Reshaping a nanobody against a C2 domain

A tyrosine on a beta strand lies at the heart of the site considered here, with a second tyrosine and acidic residues on the neighboring strand and a loop bearing lysine and histidine to one side. The target is a C2 domain-containing protein from Linnemannia, possibly just one domain of it, and the binder is a nanobody (VHH). Every structure and every effect on binding described here comes from computation, not experiment.

Target sequence: MLHLHTDSVLEVTVHSAHGLEKVERLGQNDPYVRLSVDVDNDKQYKKFKTETKSNSADPSWEQSFDIREVEDKHTDLYVEVLDEDKGADAPIAYTAIPLNQVKEAHNHSLSARFDLYNKHGVAQGEISLTLRIVQPGQESSGRITYDGNFQKAVRRGSRSCS

Starting nanobody: QVQLVESVGGLVQPGDSLRLSCAASGPDFRIGVMAWFRQVPGKEREFVSHITVLGWTNYADSVEGRFTISRDSAKRTVYLQMNTLAPEDTAAYYCAASSRLVVSSDDEDLWESWGQGTLVTVSS

The two are predicted to dock like this:
Amino acid sequence: MLHLHTDSVLEVTVHSAHGLEKVERLGQNDPYVRLSVDVDNDKQYKKFKTETKSNSADPSWEQSFDIREVEDKHTDLYVEVLDEDKGADAPIAYTAIPLNQVKEAHNHSLSARFDLYNKHGVAQGEISLTLRIVQPGQESSGRITYDGNFQKAVRRGSRSCS
Amino acid sequence: QVQLVESVGGLVQPGDSLRLSCAASGPDFRIGVMAWFRQVPGKEREFVSHITVLGWTNYADSVEGRFTISRDSAKRTVYLQMNTLAPEDTAAYYCAASSRLVVSSDDEDLWESWGQGTLVTVSS
């Protein structure tokens, strides 16, 4: 029964991904991750993105973000893995993490490997994330955050479609 | 359940283009993915294309390169731009929606809402 307030923060650490589908014709992907809780707000996709890891199917980022202005109307954290390219970035995989799973977790903190899905909706690879809701007056994790301010996502748990 | 209303289809010549739209209305229904299917009378309904709320798209092999799906989240509307139409594209086109972000293209039971369909005829 946790309610989000204007001072609430969704802390997200993007650890690593594994088993990413190859979308480059030559070499491996150059993956990065972007996050949002509001899919209709393009500004957040620009703010909450990791560095690109060149030529990797199993990238490790270990980057943290503080997503503010998260409200009870926001149902999920949207997570996208993209391949950085000189032309247009190419989609690799996506997932969505229901925020209710974080609200209901012990200490409002959820660390897990989440299934990723390719553009056909087929499970392909995993992403390791830690999500934590910090309420007013709670101590922050103390992690270094990257240039984060906020926007949009949705998730239905960590199960494969078959 | 959300209600889906397709635009009016049409009768066109081979090589023509046509754009279909499908607008969603109704109570607070989260849409994770919208899709187009088509059906020729006497045949099974077949997948044409889908687009997720994140803008990720998928196409049946038979239409890839000729059809483009897109969405306008503010209007809760999906579009199907059909280029280089041929007589084999003649069918009733149906819009479908699901609240689930992840859908197997082979599982029609995952589609929670369907439009009434709109006829597209490409003359032979």

Residues are numbered sequentially along each chain, not by an antibody scheme. The central tyrosine is target Y94. In the starting model, nanobody CDR2 lays V53 and L54 against target Y78, with L54 also reaching E80 and Y94. Nanobody W56 hydrogen-bonds to target E80 and covers P91 through Y94 and K119, while nanobody N58 hydrogen-bonds to target H120. In CDR3, L101 meets target Y78, Y94 and A96, and V102 meets Y117. CDR1 residue R30 forms a salt bridge with target D76.

Each step makes swaps in the nanobody and is compared with the running best, initially the starting design.

Step 1. With L54F and T57K, both in CDR2, predicted binding is reduced. L54 fits among target Y78, E80 and Y94, whereas T57 only grazes target K119. The variant has no reliable docking position, so its contacts are unknown. Phenylalanine may crowd the tyrosines, or the new lysine may repel K119.

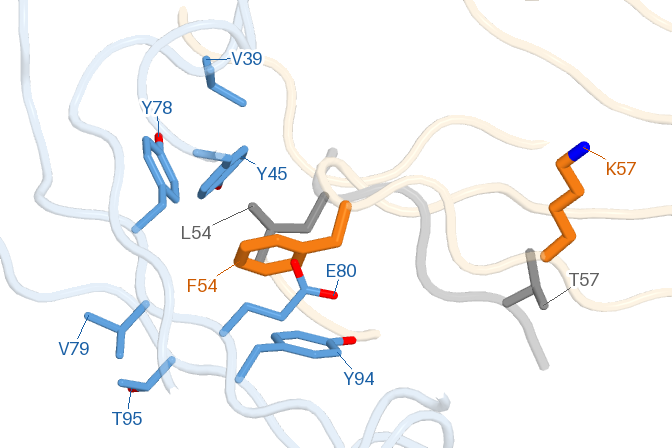
L54F and T57K are shown near target Y78, E80 and Y94, with old side chains in gray, new ones in orange and target residues in blue. The close-ups each come from a single predicted structure, whose polar contacts are dashed; the text goes by what most predictions agree on, which may be fewer bonds.

Step 2. The CDR2 pair W56F and N58T is strongly disfavored by the calculation, and no dependable complex emerges. Phenylalanine is smaller than tryptophan and lacks the ring NH that can donate a hydrogen bond to target E80. Threonine replaces the asparagine that bonds to target H120. Either change could contribute.

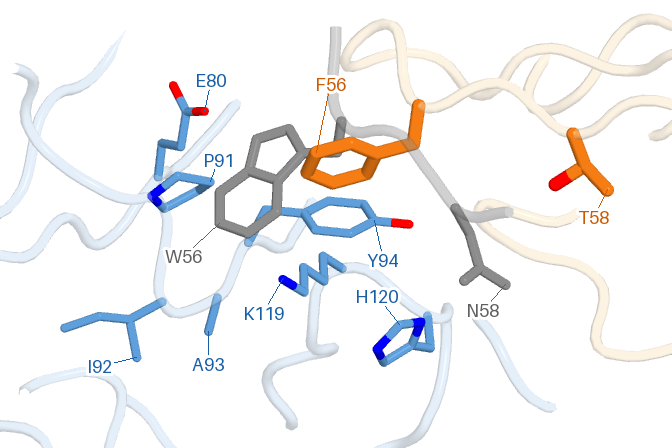
W56F and N58T are shown with target E80, Y94, K119 and H120.

Step 3. L54Y in CDR2 and L101D in CDR3 send computed binding sharply down. Both leucines rest against target Y78 and Y94, and the variant cannot be placed with confidence. A bulky ring and a carboxylate plausibly suit this hydrophobic patch poorly, especially with acidic target D76 and E80 nearby.

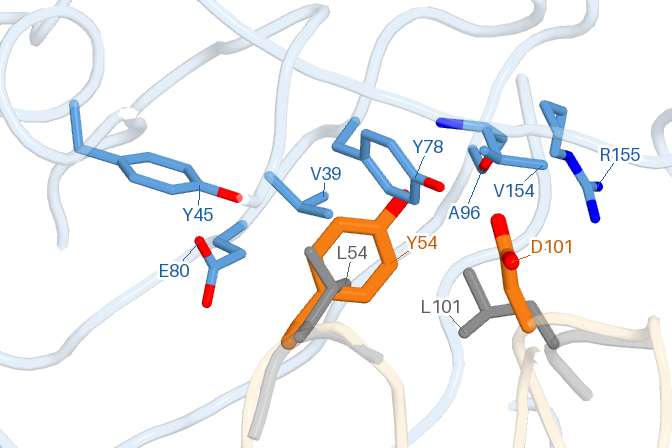
L54Y and L101D are shown near target Y78, E80 and A96, with the variant laid onto the earlier design's pose.

Step 4. Combining W56E in CDR2 with V102I in CDR3 is computed to be highly unfavorable, and the binding geometry becomes uncertain. Glutamate removes a broad ring and would bring a negative charge toward target E80. That seems likelier to matter than an extra methyl group beside target Y117, though the swaps are not separated.

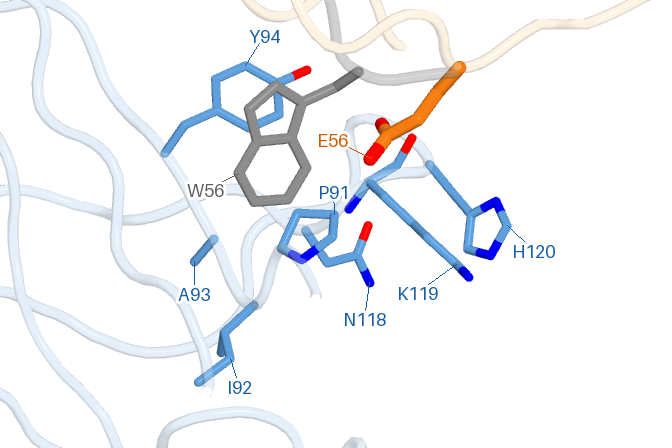
W56E is shown with target P91, I92, A93, Y94 and K119.

Step 5. R100N and V102L, both in CDR3, leave predicted binding essentially unchanged. R100 has no lasting target contact, while N100 hydrogen-bonds to the backbone of target G157. L102 keeps target Y117 and adds R155. However, nanobody R30 now lies near the like charge of target R156, which may offset these additions. The swaps are not kept.

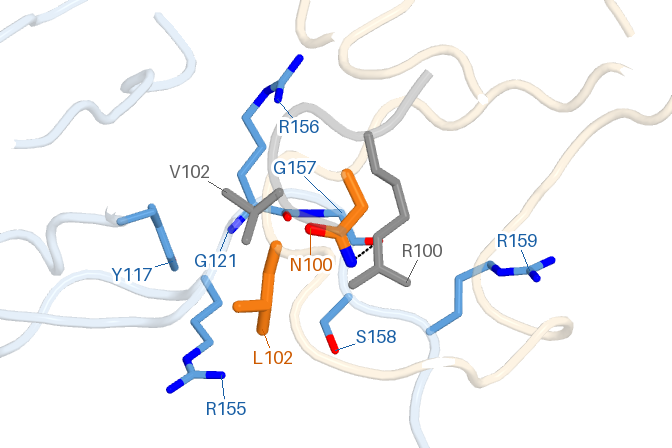
V102L and R100N are shown with target Y117, R155, R156 and G157.

Step 6. For R30K in CDR1 with S104R in CDR3, predicted binding is improved. Lysine preserves the salt bridge to target D76. S104 makes no consistent contact, whereas R104 brushes target H120 and G121, and nanobody V102 gains contact with G121. CDR3 may sit more snugly against this loop, but these small changes do not identify which swap helps. Both enter the running best.

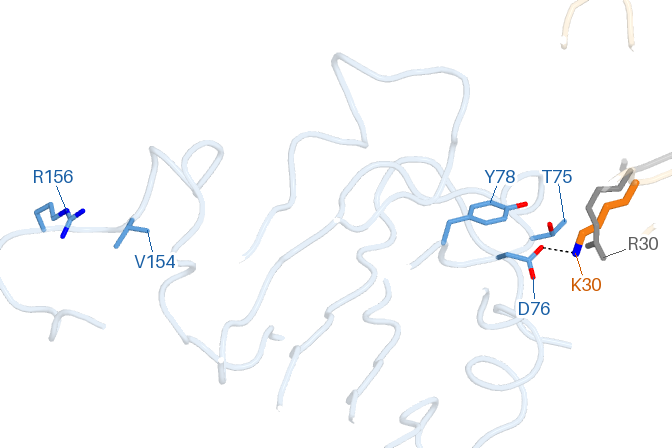
R30K is shown with target T75, D76 and Y78.

Step 7. W56K in CDR2 and V103T in CDR3 lower computed binding steeply, leaving no trustworthy model of the complex. V103 only skims target H120 and G121, so suspicion falls on position 56. Lysine could in principle pair with target E80, but a flexible charged chain probably cannot replace a flat ring spread over P91 through Y94.

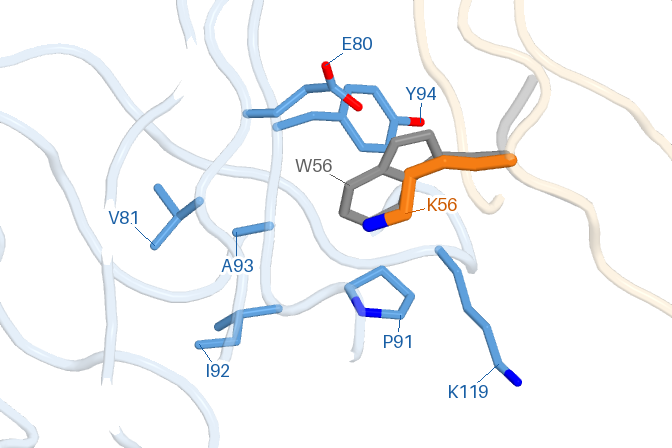
W56K is shown with target E80, P91, Y94 and K119, with the variant laid onto the earlier design's pose.

Step 8. N58A in CDR2 together with V102I in CDR3 is favored by the calculation. Alanine gives up the hydrogen bond to target H120 and nestles against K119 and H120. I102 meets target Y94, Y117 and G121, as valine does, perhaps filling the space better.

The surroundings shift too. Nanobody H50 reaches target H120, K30 hydrogen-bonds to target T75, and L101 trades side-chain contact with target Y94 for D76. Nanobody V53 leaves target Y78, and framework S73 loses its hydrogen bond to target D40. Both swaps are carried forward, and the gain suggests that V102I was not the main problem in step 4.

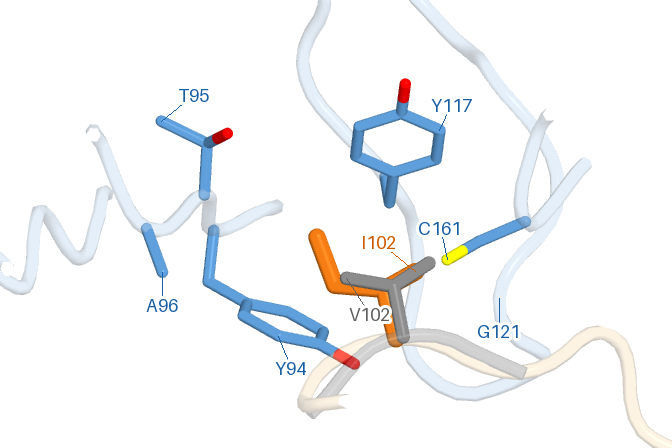
V102I is shown with target Y94, Y117 and G121, with the old binder laid onto the new pose.

Step 9. After the CDR3 swaps L101M and D109F, predicted binding stays about level. Methionine drops the contact with target D76 but keeps Y78, A96 and the backbone hydrogen bond to Y94. Position 109 stays clear of the target with either residue. Position 101 apparently accepts another nonpolar chain of similar size, and the running best stands.

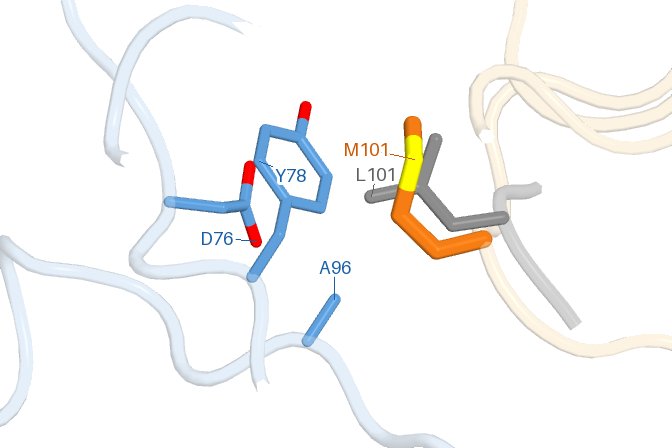
L101M is shown with target D76, Y78 and A96.

Step 10. W56Y in CDR2 paired with R104A in CDR3 greatly reduces predicted binding. Tyrosine still hydrogen-bonds to target E80 and touches P91 and Y94, but it loses L82, I92, A93 and K119. Alanine forfeits the contact of R104 with target V122, and neighboring contacts rearrange. Keeping the E80 bond is not enough here, which suggests that the breadth of tryptophan matters, although R104A may share the blame.

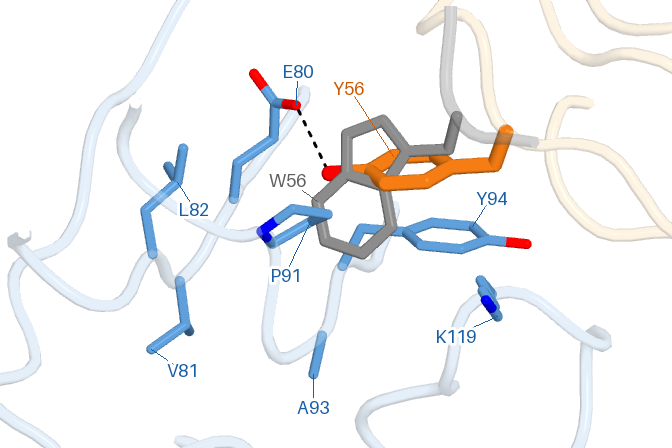
W56Y is shown with target E80, L82, P91, Y94 and K119.

Step 11. Computed binding goes far down with W56M in CDR2 and L101W in CDR3, and the variant finds no convincing placement. Methionine offers neither a flat ring nor a hydrogen-bond donor for target E80. Tryptophan at 101 may be too large for the space by target Y78 and A96.

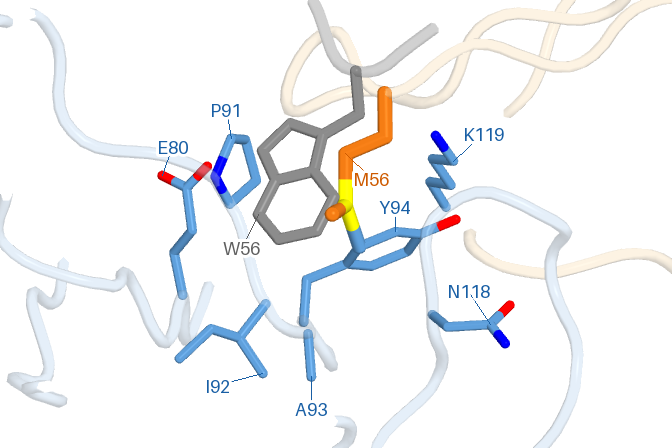
W56M is shown with target E80, P91, Y94 and K119.

Step 12. V53I in CDR2 with L101V in CDR3 is computed to be favorable. V53 touches target V39, and the longer isoleucine reaches Y78 as well. Valine at 101 lets go of target D76 while retaining Y78, A96 and the backbone hydrogen bond to Y94. One side chain grows as the other shrinks, so they may share the surface of Y78 more comfortably. Both join the running best.

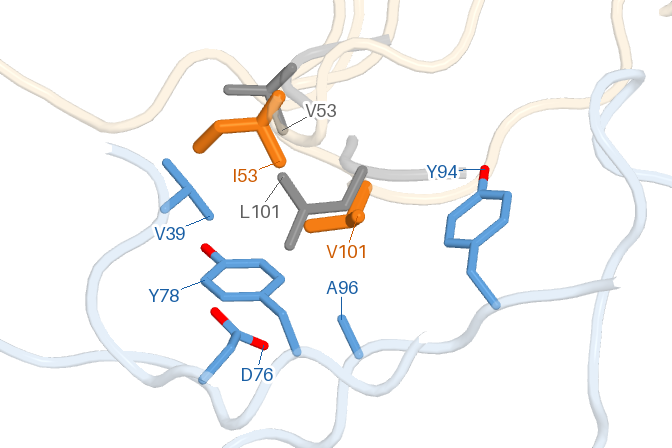
L101V and V53I are shown with target V39, Y78, Y94 and A96.

Step 13. The calculation heavily disfavors L54K in CDR2 with S105T in CDR3, and yields no credible pose. L54 lies among target V39, Y78, E80 and Y94, where a charge may be costly to bury despite the nearby glutamate. S105 hydrogen-bonds to target H120, including a backbone-to-backbone bond, and the added methyl of threonine could disturb that close fit.

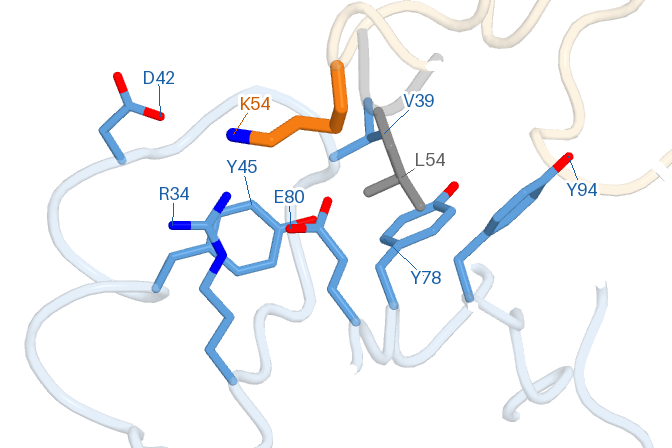
L54K is shown with target V39, Y78, E80 and Y94.

Step 14. With K30Y in CDR1 and V103Q in CDR3, computed binding goes down. Tyrosine exchanges the salt bridge to target D76 for a hydrogen bond to Y78, probably a poor trade. Q103, like valine, makes only glancing contact. Nanobody I102 also loses target G121, and R104 loses target V122, so a loosened CDR3 may contribute.

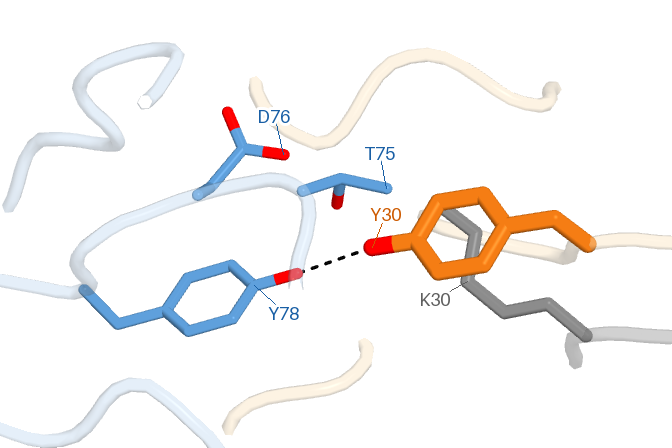
K30Y is shown with target T75, D76 and Y78.

Step 15. Y59W in CDR2 plus S105F in CDR3 is computed to be unfavorable. Either ring at 59 merely brushes the target loop around H120. F105 retains the backbone pairing with target H120 and still leans against it, but the additional hydrogen bond made by serine disappears. The missing hydroxyl is a reasonable explanation.

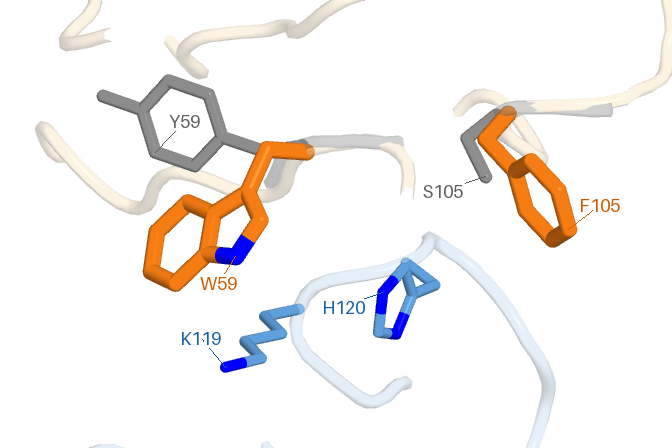
S105F and Y59W are shown with target K119 and H120.

Step 16. H50D in CDR2 and I102V in CDR3 cause a large fall in predicted binding. H50 hydrogen-bonds to the backbone of target K119 and lies against H120, and aspartate does neither. Valine keeps target Y117 but not Y94 or G121. Nanobody V101 loses target Y78 and its backbone bond to Y94, and new contacts from nanobody T52 and W56 do not compensate. Since earlier running bests carried V102, H50D is the likelier cause, though this is not isolated.

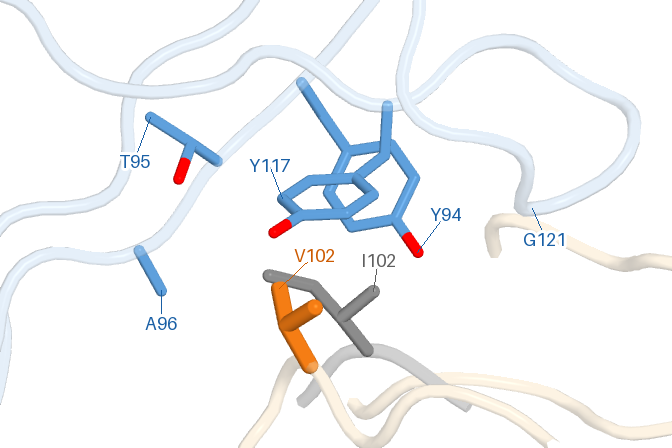
I102V is shown with target Y94, Y117 and G121.

Step 17. Predicted binding is reduced by the CDR2 pair T57S and A58I. Position 57 remains on the fringe of target K119, and isoleucine touches K119 and H120 as alanine does. Yet nanobody H50 loses its hold on both residues, and R104 loses target V122. The bulkier side chain at 58 may wedge the target loop away.

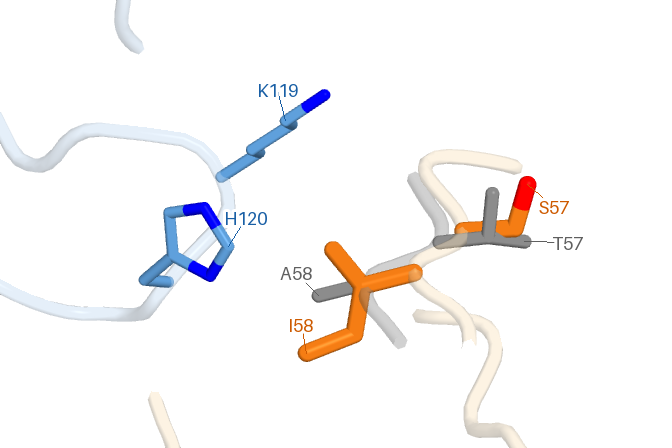
A58I and T57S are shown with target K119 and H120.

Step 18. The CDR3 pair V101L and I102T is strongly disfavored by the calculation. Leucine keeps target Y78 and the backbone bond to Y94, exchanging A96 for contact with Y94. Threonine retains only target Y117, losing Y94 and G121, and a hydrogen bond from nanobody S105 shifts to the backbone of target H120. Leucine served in earlier running bests, so a smaller, polar residue between the tyrosines is the more probable liability.

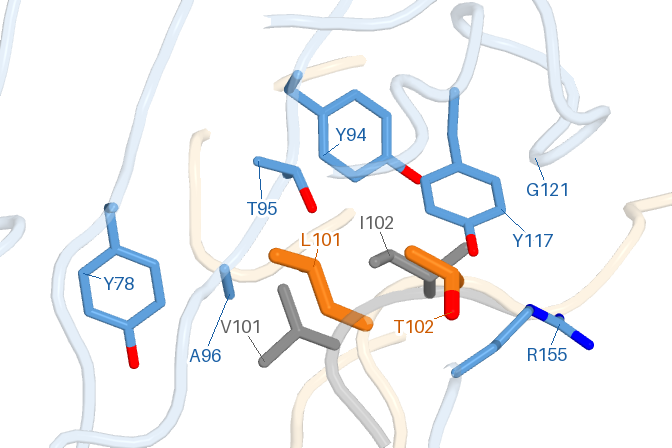
I102T and V101L are shown with target Y78, Y94, A96 and Y117.

The best design overall is that of step 12, which carries R30K, V53I, N58A, L101V, V102I and S104R. Its predicted binding is far better than that of the start, and its interface is modelled with confidence.

Final nanobody: QVQLVESVGGLVQPGDSLRLSCAASGPDFKIGVMAWFRQVPGKEREFVSHITILGWTAYADSVEGRFTISRDSAKRTVYLQMNTLAPEDTAAYYCAASSRVIVRSDDEDLWESWGQGTLVTVSS

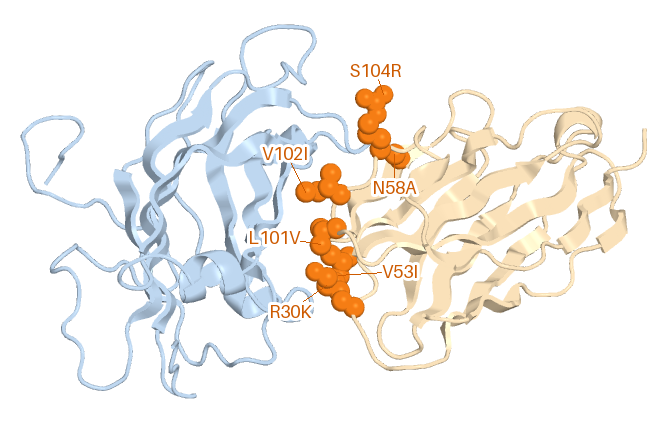
The final complex is shown with the target in pale blue, the binder in pale orange and side chains that differ from the start as orange spheres.

Because all swaps come in pairs, what this target wants from a binder is inferred from the pattern. The predictions most clearly favor tryptophan at nanobody position 56, spanning target P91 through Y94 and hydrogen-bonding to E80. Every variant that replaces it fares far worse. Around target Y78, Y94 and Y117, they favor moderate aliphatic side chains from the nanobody: I53, L54, V101 and I102, with some latitude among such residues at 101 and 102.

At the target loop from K119 to V122, the predictions favor nanobody H50 and S105 for hydrogen bonds, a small alanine at 58 and a long arginine at 104. Opposite target D76, they favor a positive charge at nanobody position 30. They argue against aromatic or charged residues at nanobody 54 and 101, a polar residue at 102, an acid at 50, and added bulk at 58 or 105.